# Editing a nanobody against the Doc toxin

Our target is the Death on curing protein, Doc toxin, from Rhodopirellula.

Target sequence: MKIQLSKAAANDIHEIETYTLSNFGTSQTLDFLGKLEDALTLISTQSAMGTLRPEFDPPNHQFRYQAILRSFIVVYEEHEESLLVAQIIHGSRNLLSELLRESGDETE

Starting nanobody, numbered sequentially along the chain: EVQLQESGGGLVQAGGSLRLSCAASGSISSFSRMGWYRQAPGKQREVVAVITGGGVTIYVDSVKGRFTISRDNAKNTVYLQMNSLKPEDTAVYYCNVRGFLTVPYDEWGKGTLVTVSS

Backbone model:
Amino acid sequence: MKIQLSKAAANDIHEIETYTLSNFGTSQTLDFLGKLEDALTLISTQSAMGTLRPEFDPPNHQFRYQAILRSFIVVYEEHEESLLVAQIIHGSRNLLSELLRESGDETE
Amino acid sequence: EVQLQESGGGLVQAGGSLRLSCAASGSISSFSRMGWYRQAPGKQREVVAVITGGGVTIYVDSVKGRFTISRDNAKNTVYLQMNSLKPEDTAVYYCNVRGFLTVPYDEWGKGTLVTVSS
Repeated sequence: MKIQLSKAAANDIHEIETYTLSNFGTSQTLDFLGKLEDALTLISTQSAMGTLRPEFDPPNHQFRYQAILRSFIVVYEEHEESLLVAQIIHGSRNLLSELLRESGDETE
Repeated sequence: EVQLQESGGGLVQAGGSLRLSCAASGSISSFSRMGWYRQAPGKQREVVAVITGGGVTIYVDSVKGRFTISRDNAKNTVYLQMNSLKPEDTAVYYCNVRGFLTVPYDEWGKGTLVTVSS
């Protein structure tokens, strides 16, 4: 399944990259980027793994919410032949705990 | 399948400039990251510069201010402009493309030799 990034998600990734580089330096940033890429790849191959949360959805969308790397939430929606990543947000401790428990996070 | 073709290496005097190019064939996503690594004799391969799909550039400290990485997404090509070259920049330079489209890829070029003489 092909991954597409919304303008918002592309900006989210840019901010994460910039923050990580500023705070952790080159080597740790490249390691983090590799792990982020692997996590997005996993979601694209197992698109049903994310949790449906209608209470979070804007009108006319049905997003799935998947915690990754213990710190971020990928917000995405499956279309015909593609997976649209709408946002990647830094999760609150409570929201991350809720999503990890519901998803049965066995891969982290 | 992604294949990489490097060019632009060679012999140059200290203080000189070279421009490396690496064209990726096949389908790559616009958010793939591309980069340059180098390996000097007797040393481990090290990162030189990486450019992300979003345009964030990452450099090793020893090349900051002297080297510039850029990409042309229409040509699936990454460039490394190397200015103010020093003998310690002598190495084989490798292109790398990492990302995913329908499957993940992490592909490396065969390398191009850069020799900086004093």

Every structure and binding effect we discuss comes from computation, not from measurement.

## G54->N / T102->D

We begin with the starting nanobody as our reference. Its G54, in CDR2, grazes target H14, while T102, in CDR3, brushes target M1 and K2.

The pair is expected to help, so it becomes the reference. N54 now rests against H14, plausibly adding surface that glycine cannot offer. D102 only skims target residues M1 to I3, though its charge may suit K2.

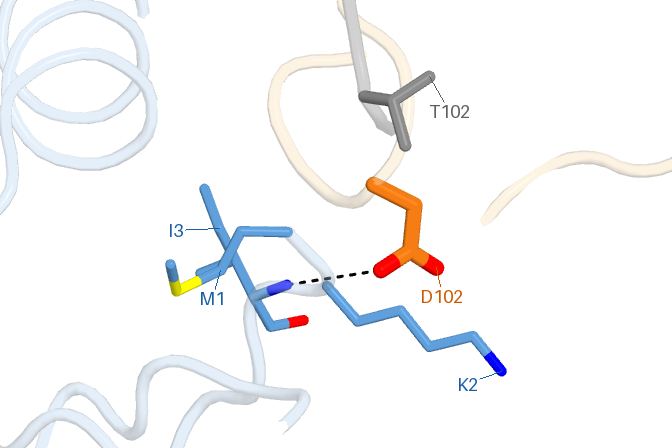
T102->D near target M1, K2 and I3, with the old side chain gray, the new one orange and target residues blue. Here and below, any dashes link polar atoms that lie close in one sampled model; the text counts only contacts that most of the models share.

## V50->Y / L101->S

Binder V50, in CDR2, contacts target L30, and L101, in CDR3, contacts target I3.

This variant is predicted to diminish binding sharply, and we drop it. No reliable complex emerges. Tyrosine may be too bulky beside L30, and serine may leave the hydrophobic I3 uncovered.

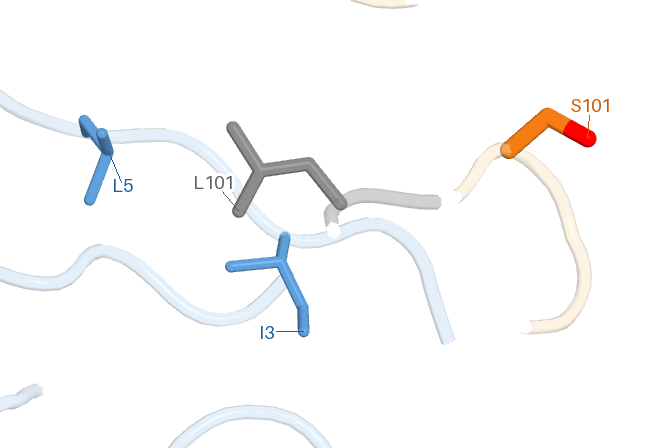
L101->S by target I3 and L5, overlaid on the reference pose.

## N54->Y / R98->L

Here we change N54, which lies against target H14, and CDR3's R98, which forms salt bridges with target E37 and D38.

We keep the reference, because these edits are expected to hurt badly. The binder's placement becomes uncertain. Leucine cannot pair with acidic residues, a likely cost, and tyrosine may also crowd H14.

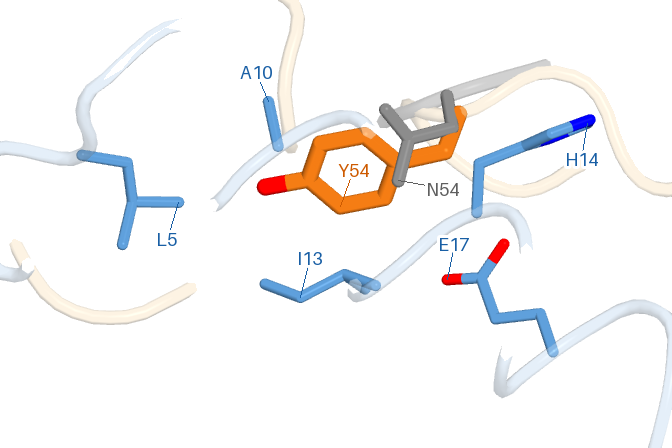
N54->Y with target I13, H14 and E17.

## R33->L / L101->S

R33, in the binder's CDR1, lies along target E37 and forms a salt bridge with it. L101 still meets target I3.

Binding is predicted to be severely impaired, so neither edit stays. Without a trustworthy pose, we can only suspect the lost charge, the smaller side chain beside I3, or both.

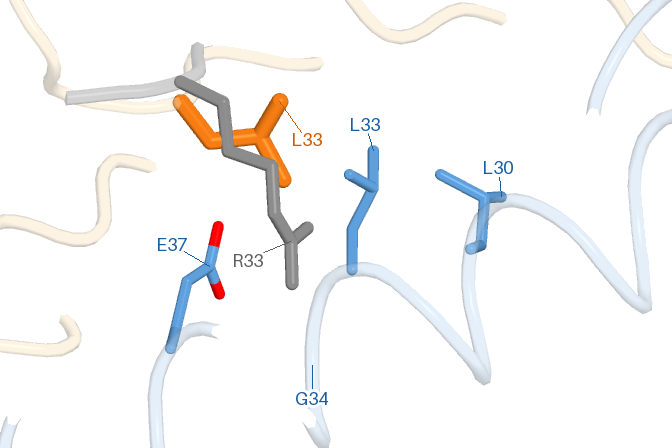
R33->L near target L33 and E37, superimposed on the reference pose.

## R33->K / L101->F

Now take the same positions, facing target E37 and I3, but preserve the positive charge and the hydrophobic character.

Even so, the variant is expected to reduce affinity greatly, and we set it aside. It finds no convincing pose. Perhaps lysine lacks arginine's reach and hydrogen-bonding geometry, or the phenylalanine ring does not fit.

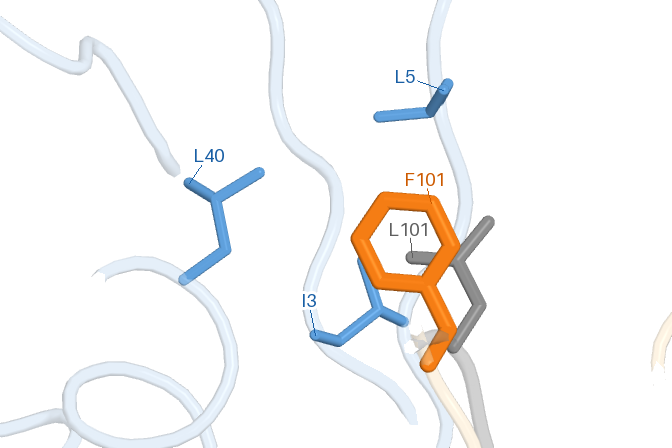
L101->F beside target I3, L5 and L40.

## N54->G / I58->H

Both edits are in CDR2, where N54 touches target H14 and I58 sits against target L21 and T26.

The pair is predicted to impair binding heavily, leaving the reference unchanged. The modelled complex is unreliable. Since the starting design docked with G54, suspicion falls more on the polar histidine facing a largely hydrophobic patch.

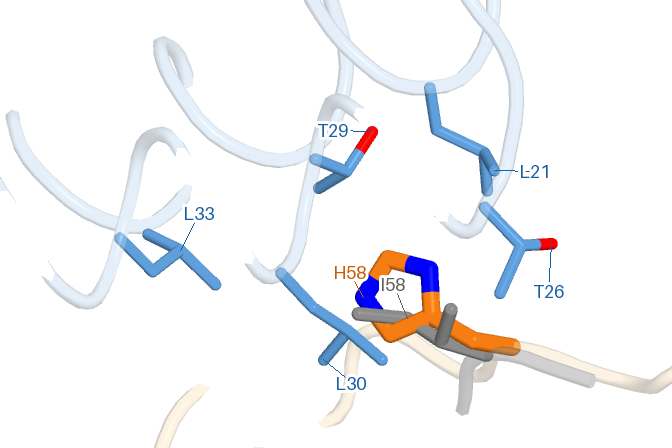
I58->H among target L21, T26 and L30.

## D102->H / P104->D

In CDR3, D102 lightly touches the target's first residues, and P104 leans on target T41.

These edits are expected to hurt, and we leave them behind. The pose is again uncertain. Removing proline may loosen the loop, and the new aspartate may be repelled by target E37 and D38.

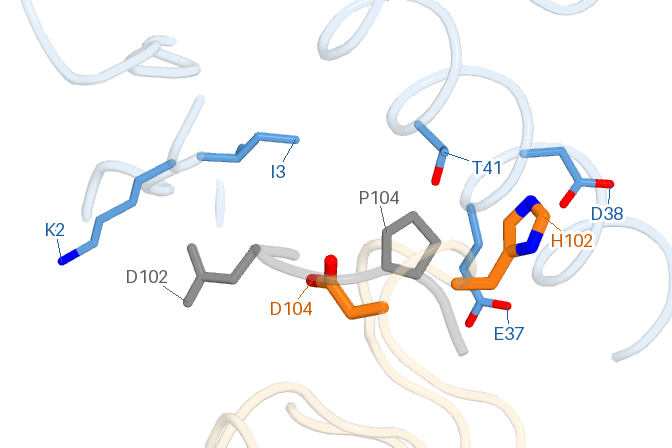
D102->H / P104->D near target K2, E37, D38 and T41, overlaid on the reference pose.

## V56->L / L101->I

Binder V56, in CDR2, contacts target E17, while L101 contacts target I3.

Together the edits are predicted to boost binding, giving us a new reference. L56 reaches target L21 as well as E17, I101 keeps the I3 contact, and binder R33 gains one with target L33. Closer hydrophobic packing may be responsible, though we cannot credit either edit alone.

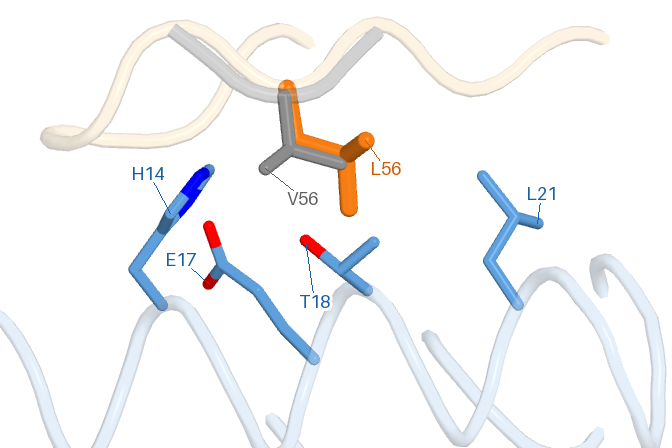
V56->L beside target E17 and L21.

## F100->H / D102->K

CDR3's F100 nestles among target I3, L5, E37 and L40, and D102 now lies against target K2.

Affinity is expected to fall steeply, so the reference stands. H100 merely brushes target I3 and T41, and K102 only grazes M1 and K2. The variant probably gives up a hydrophobic anchor, while placing like charges close together.

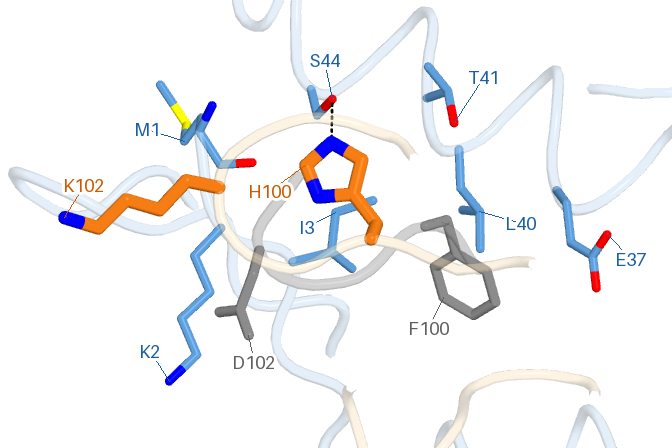
F100->H / D102->K with target K2, I3, L40 and T41.

## N54->G / L56->K

In this reference, N54 touches target H14 and hydrogen-bonds to target E17. L56 covers E17 and L21.

We discard this variant, which is predicted to diminish binding greatly. No dependable pose remains. Glycine cannot make that side-chain hydrogen bond, and lysine, despite the nearby glutamate, may suit L21 poorly.

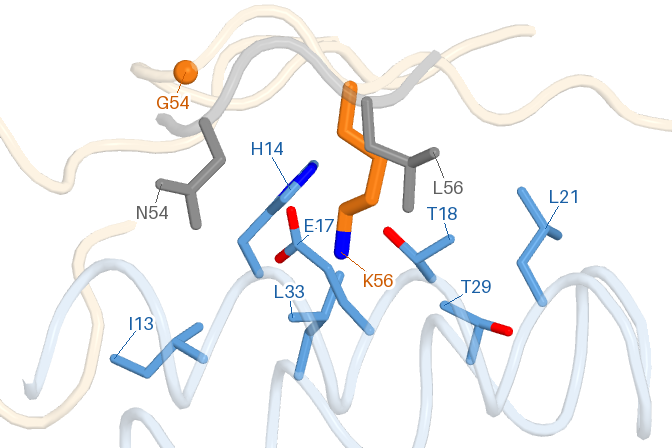
N54->G / L56->K by target H14, E17 and L21, superimposed on the reference pose.

## V50->I / I101->L

Next come two conservative swaps, at V50 against target L30 and at I101 against target I3.

Small as they look, they are expected to hurt a great deal, and we keep neither. The binder has no credible placement. Earlier references accommodated L101, so the extra bulk at position 50 is the likelier cause.

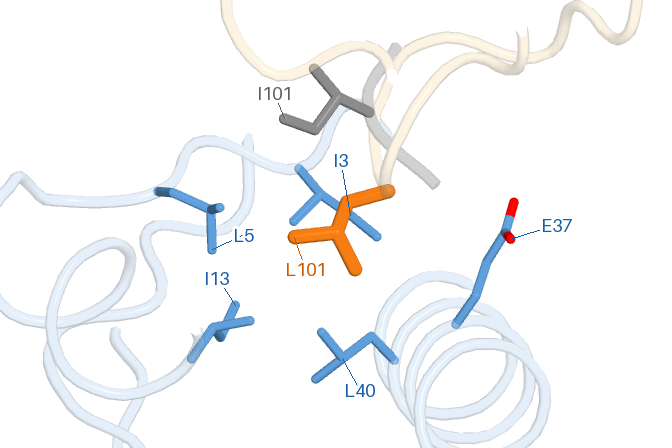
I101->L near target I3, L5 and L40.

## L56->V / D106->E

L56, which contacts target E17 and L21, returns to valine. D106, in CDR3, has no lasting contact with the target.

The combination is predicted to improve binding and becomes the reference. Yet V56 only skims the target helix from H14 to L21, E106 makes no stable contact, and binder R33 loses target L33. The contacts do not explain this gain.

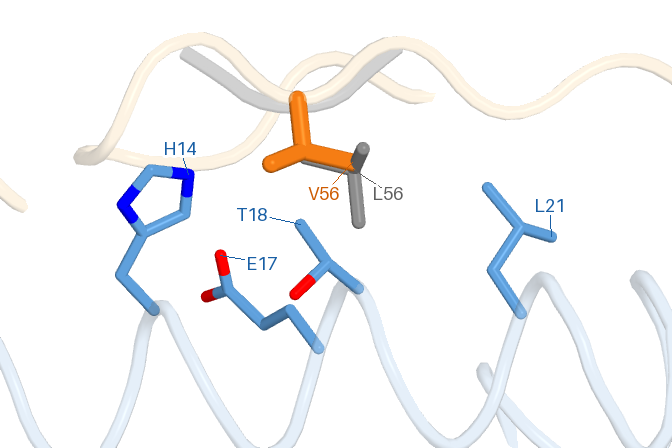
L56->V alongside target H14, E17, T18 and L21.

## G99->D / V103->G

Both positions lie in CDR3, and neither consistently touches the target.

This pair is expected to enhance affinity, and we carry it forward. The new residues also stay clear of the target, but binder I101 gains a backbone-to-backbone hydrogen bond with target I3. Binder V56 settles against E17, and R33 regains L33.

Meanwhile, both binder arginines lose their close packing with target E37, though their salt bridges persist, and R98 loses a hydrogen bond to the backbone of target G34. The edits may reshape the loop so that it pairs better with the target's first strand.

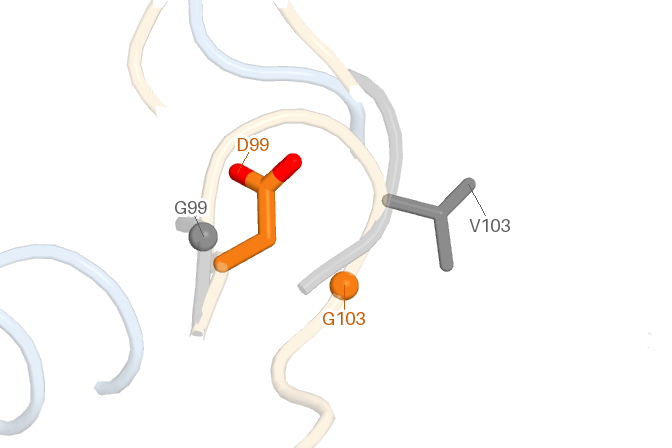
G99->D / V103->G, with no target residue close enough to draw.

## T52->S / R98->Q

CDR2's T52 presses against target E17 and hydrogen-bonds to it, while R98 bridges to target E37 and D38.

The edits are predicted to impair binding severely, so we retain the reference. The pose cannot be trusted. Serine keeps a hydroxyl but loses a methyl group, and glutamine, like leucine earlier, lacks the charge that position 98 probably needs.

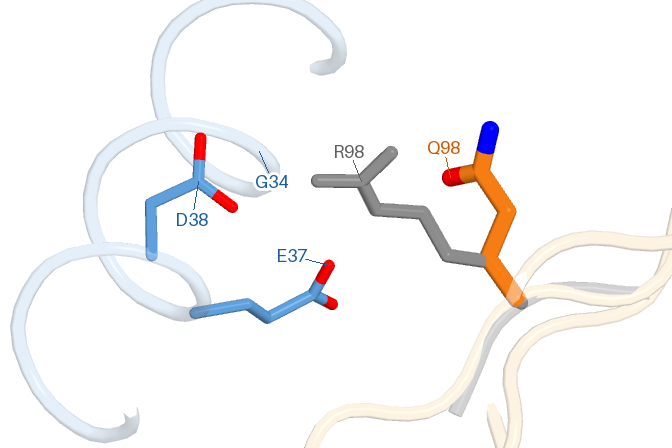
R98->Q near target G34, E37 and D38, overlaid on the reference pose.

## R33->F / N54->A

Binder R33 contacts target L33 and pairs with E37. N54 meets target H14 and hydrogen-bonds to E17.

Expected affinity drops sharply, and we pass over this variant. No clear binding mode appears. Neither new side chain can make those polar bonds, which may leave both target glutamates less well partnered.

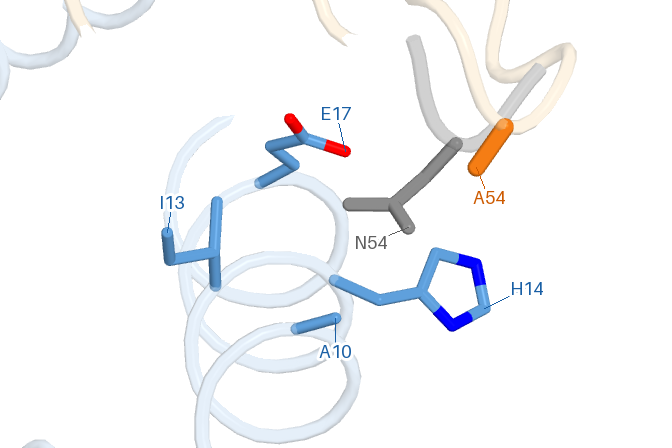
N54->A by target H14 and E17, superimposed on the reference pose.

## T57->L / I101->L

T57, in CDR2, grazes target L21. I101 lies against target K2, I3 and L5, with its backbone bonded to I3.

This variant is predicted to leave binding about the same, so the reference stays. L57 still only grazes L21. L101 loses K2 but keeps I3, L5 and the backbone bond, suggesting that either isomer can serve here.

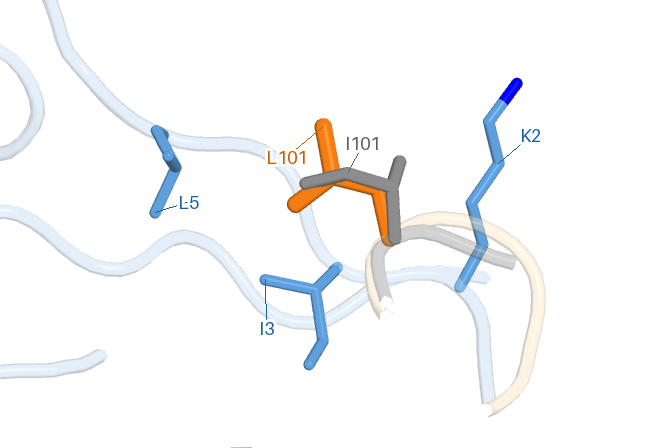
I101->L beside target K2, I3 and L5.

## What this target wants from a binder

Our best design carries G54->N / G99->D / L101->I / T102->D / V103->G / D106->E. It is predicted to bind far better than the starting nanobody, with a confidently modelled interface.

Final sequence: EVQLQESGGGLVQAGGSLRLSCAASGSISSFSRMGWYRQAPGKQREVVAVITGNGVTIYVDSVKGRFTISRDNAKNTVYLQMNSLKPEDTAVYYCNVRDFIDGPYEEWGKGTLVTVSS

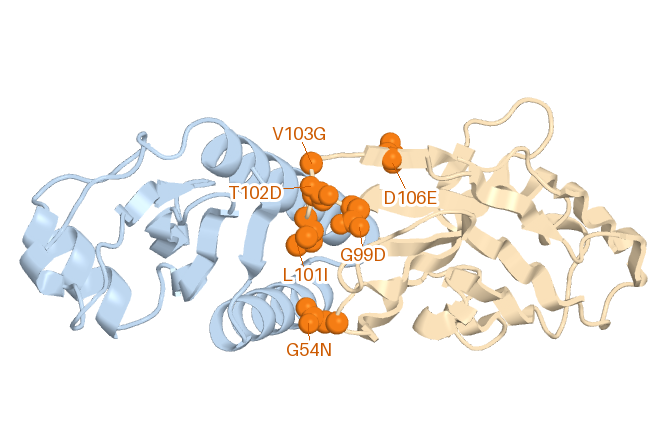
The final complex, with the target pale blue, the binder pale orange and side chains that differ from the start as orange spheres.

Because the edits came in pairs, advice on single positions is an inference. The predictions favor arginines at binder positions 33 and 98, facing the target's acidic patch at E37 and D38. They also favor the polar T52 and N54, which hydrogen-bond to target E17.

Hydrophobic contacts carry much of the rest. Binder F100 covers target I3 and L40, F31 meets L5 and I13, and P104 rests on T41. Position 101 suits isoleucine or leucine, with its backbone bonded to target I3, and the favored designs keep D102 beside target K2. Binder V47, V50 and I58 gather around target L30, while the neighboring Y59 makes a backbone hydrogen bond with target T26.

The predictions argue against replacing either arginine, enlarging V50, or putting polar or charged side chains at binder positions 56, 58, 100, 101 or 104. Finally, they favor attention to CDR3 residues that make no steady contact, since these may shape how the loop meets the target.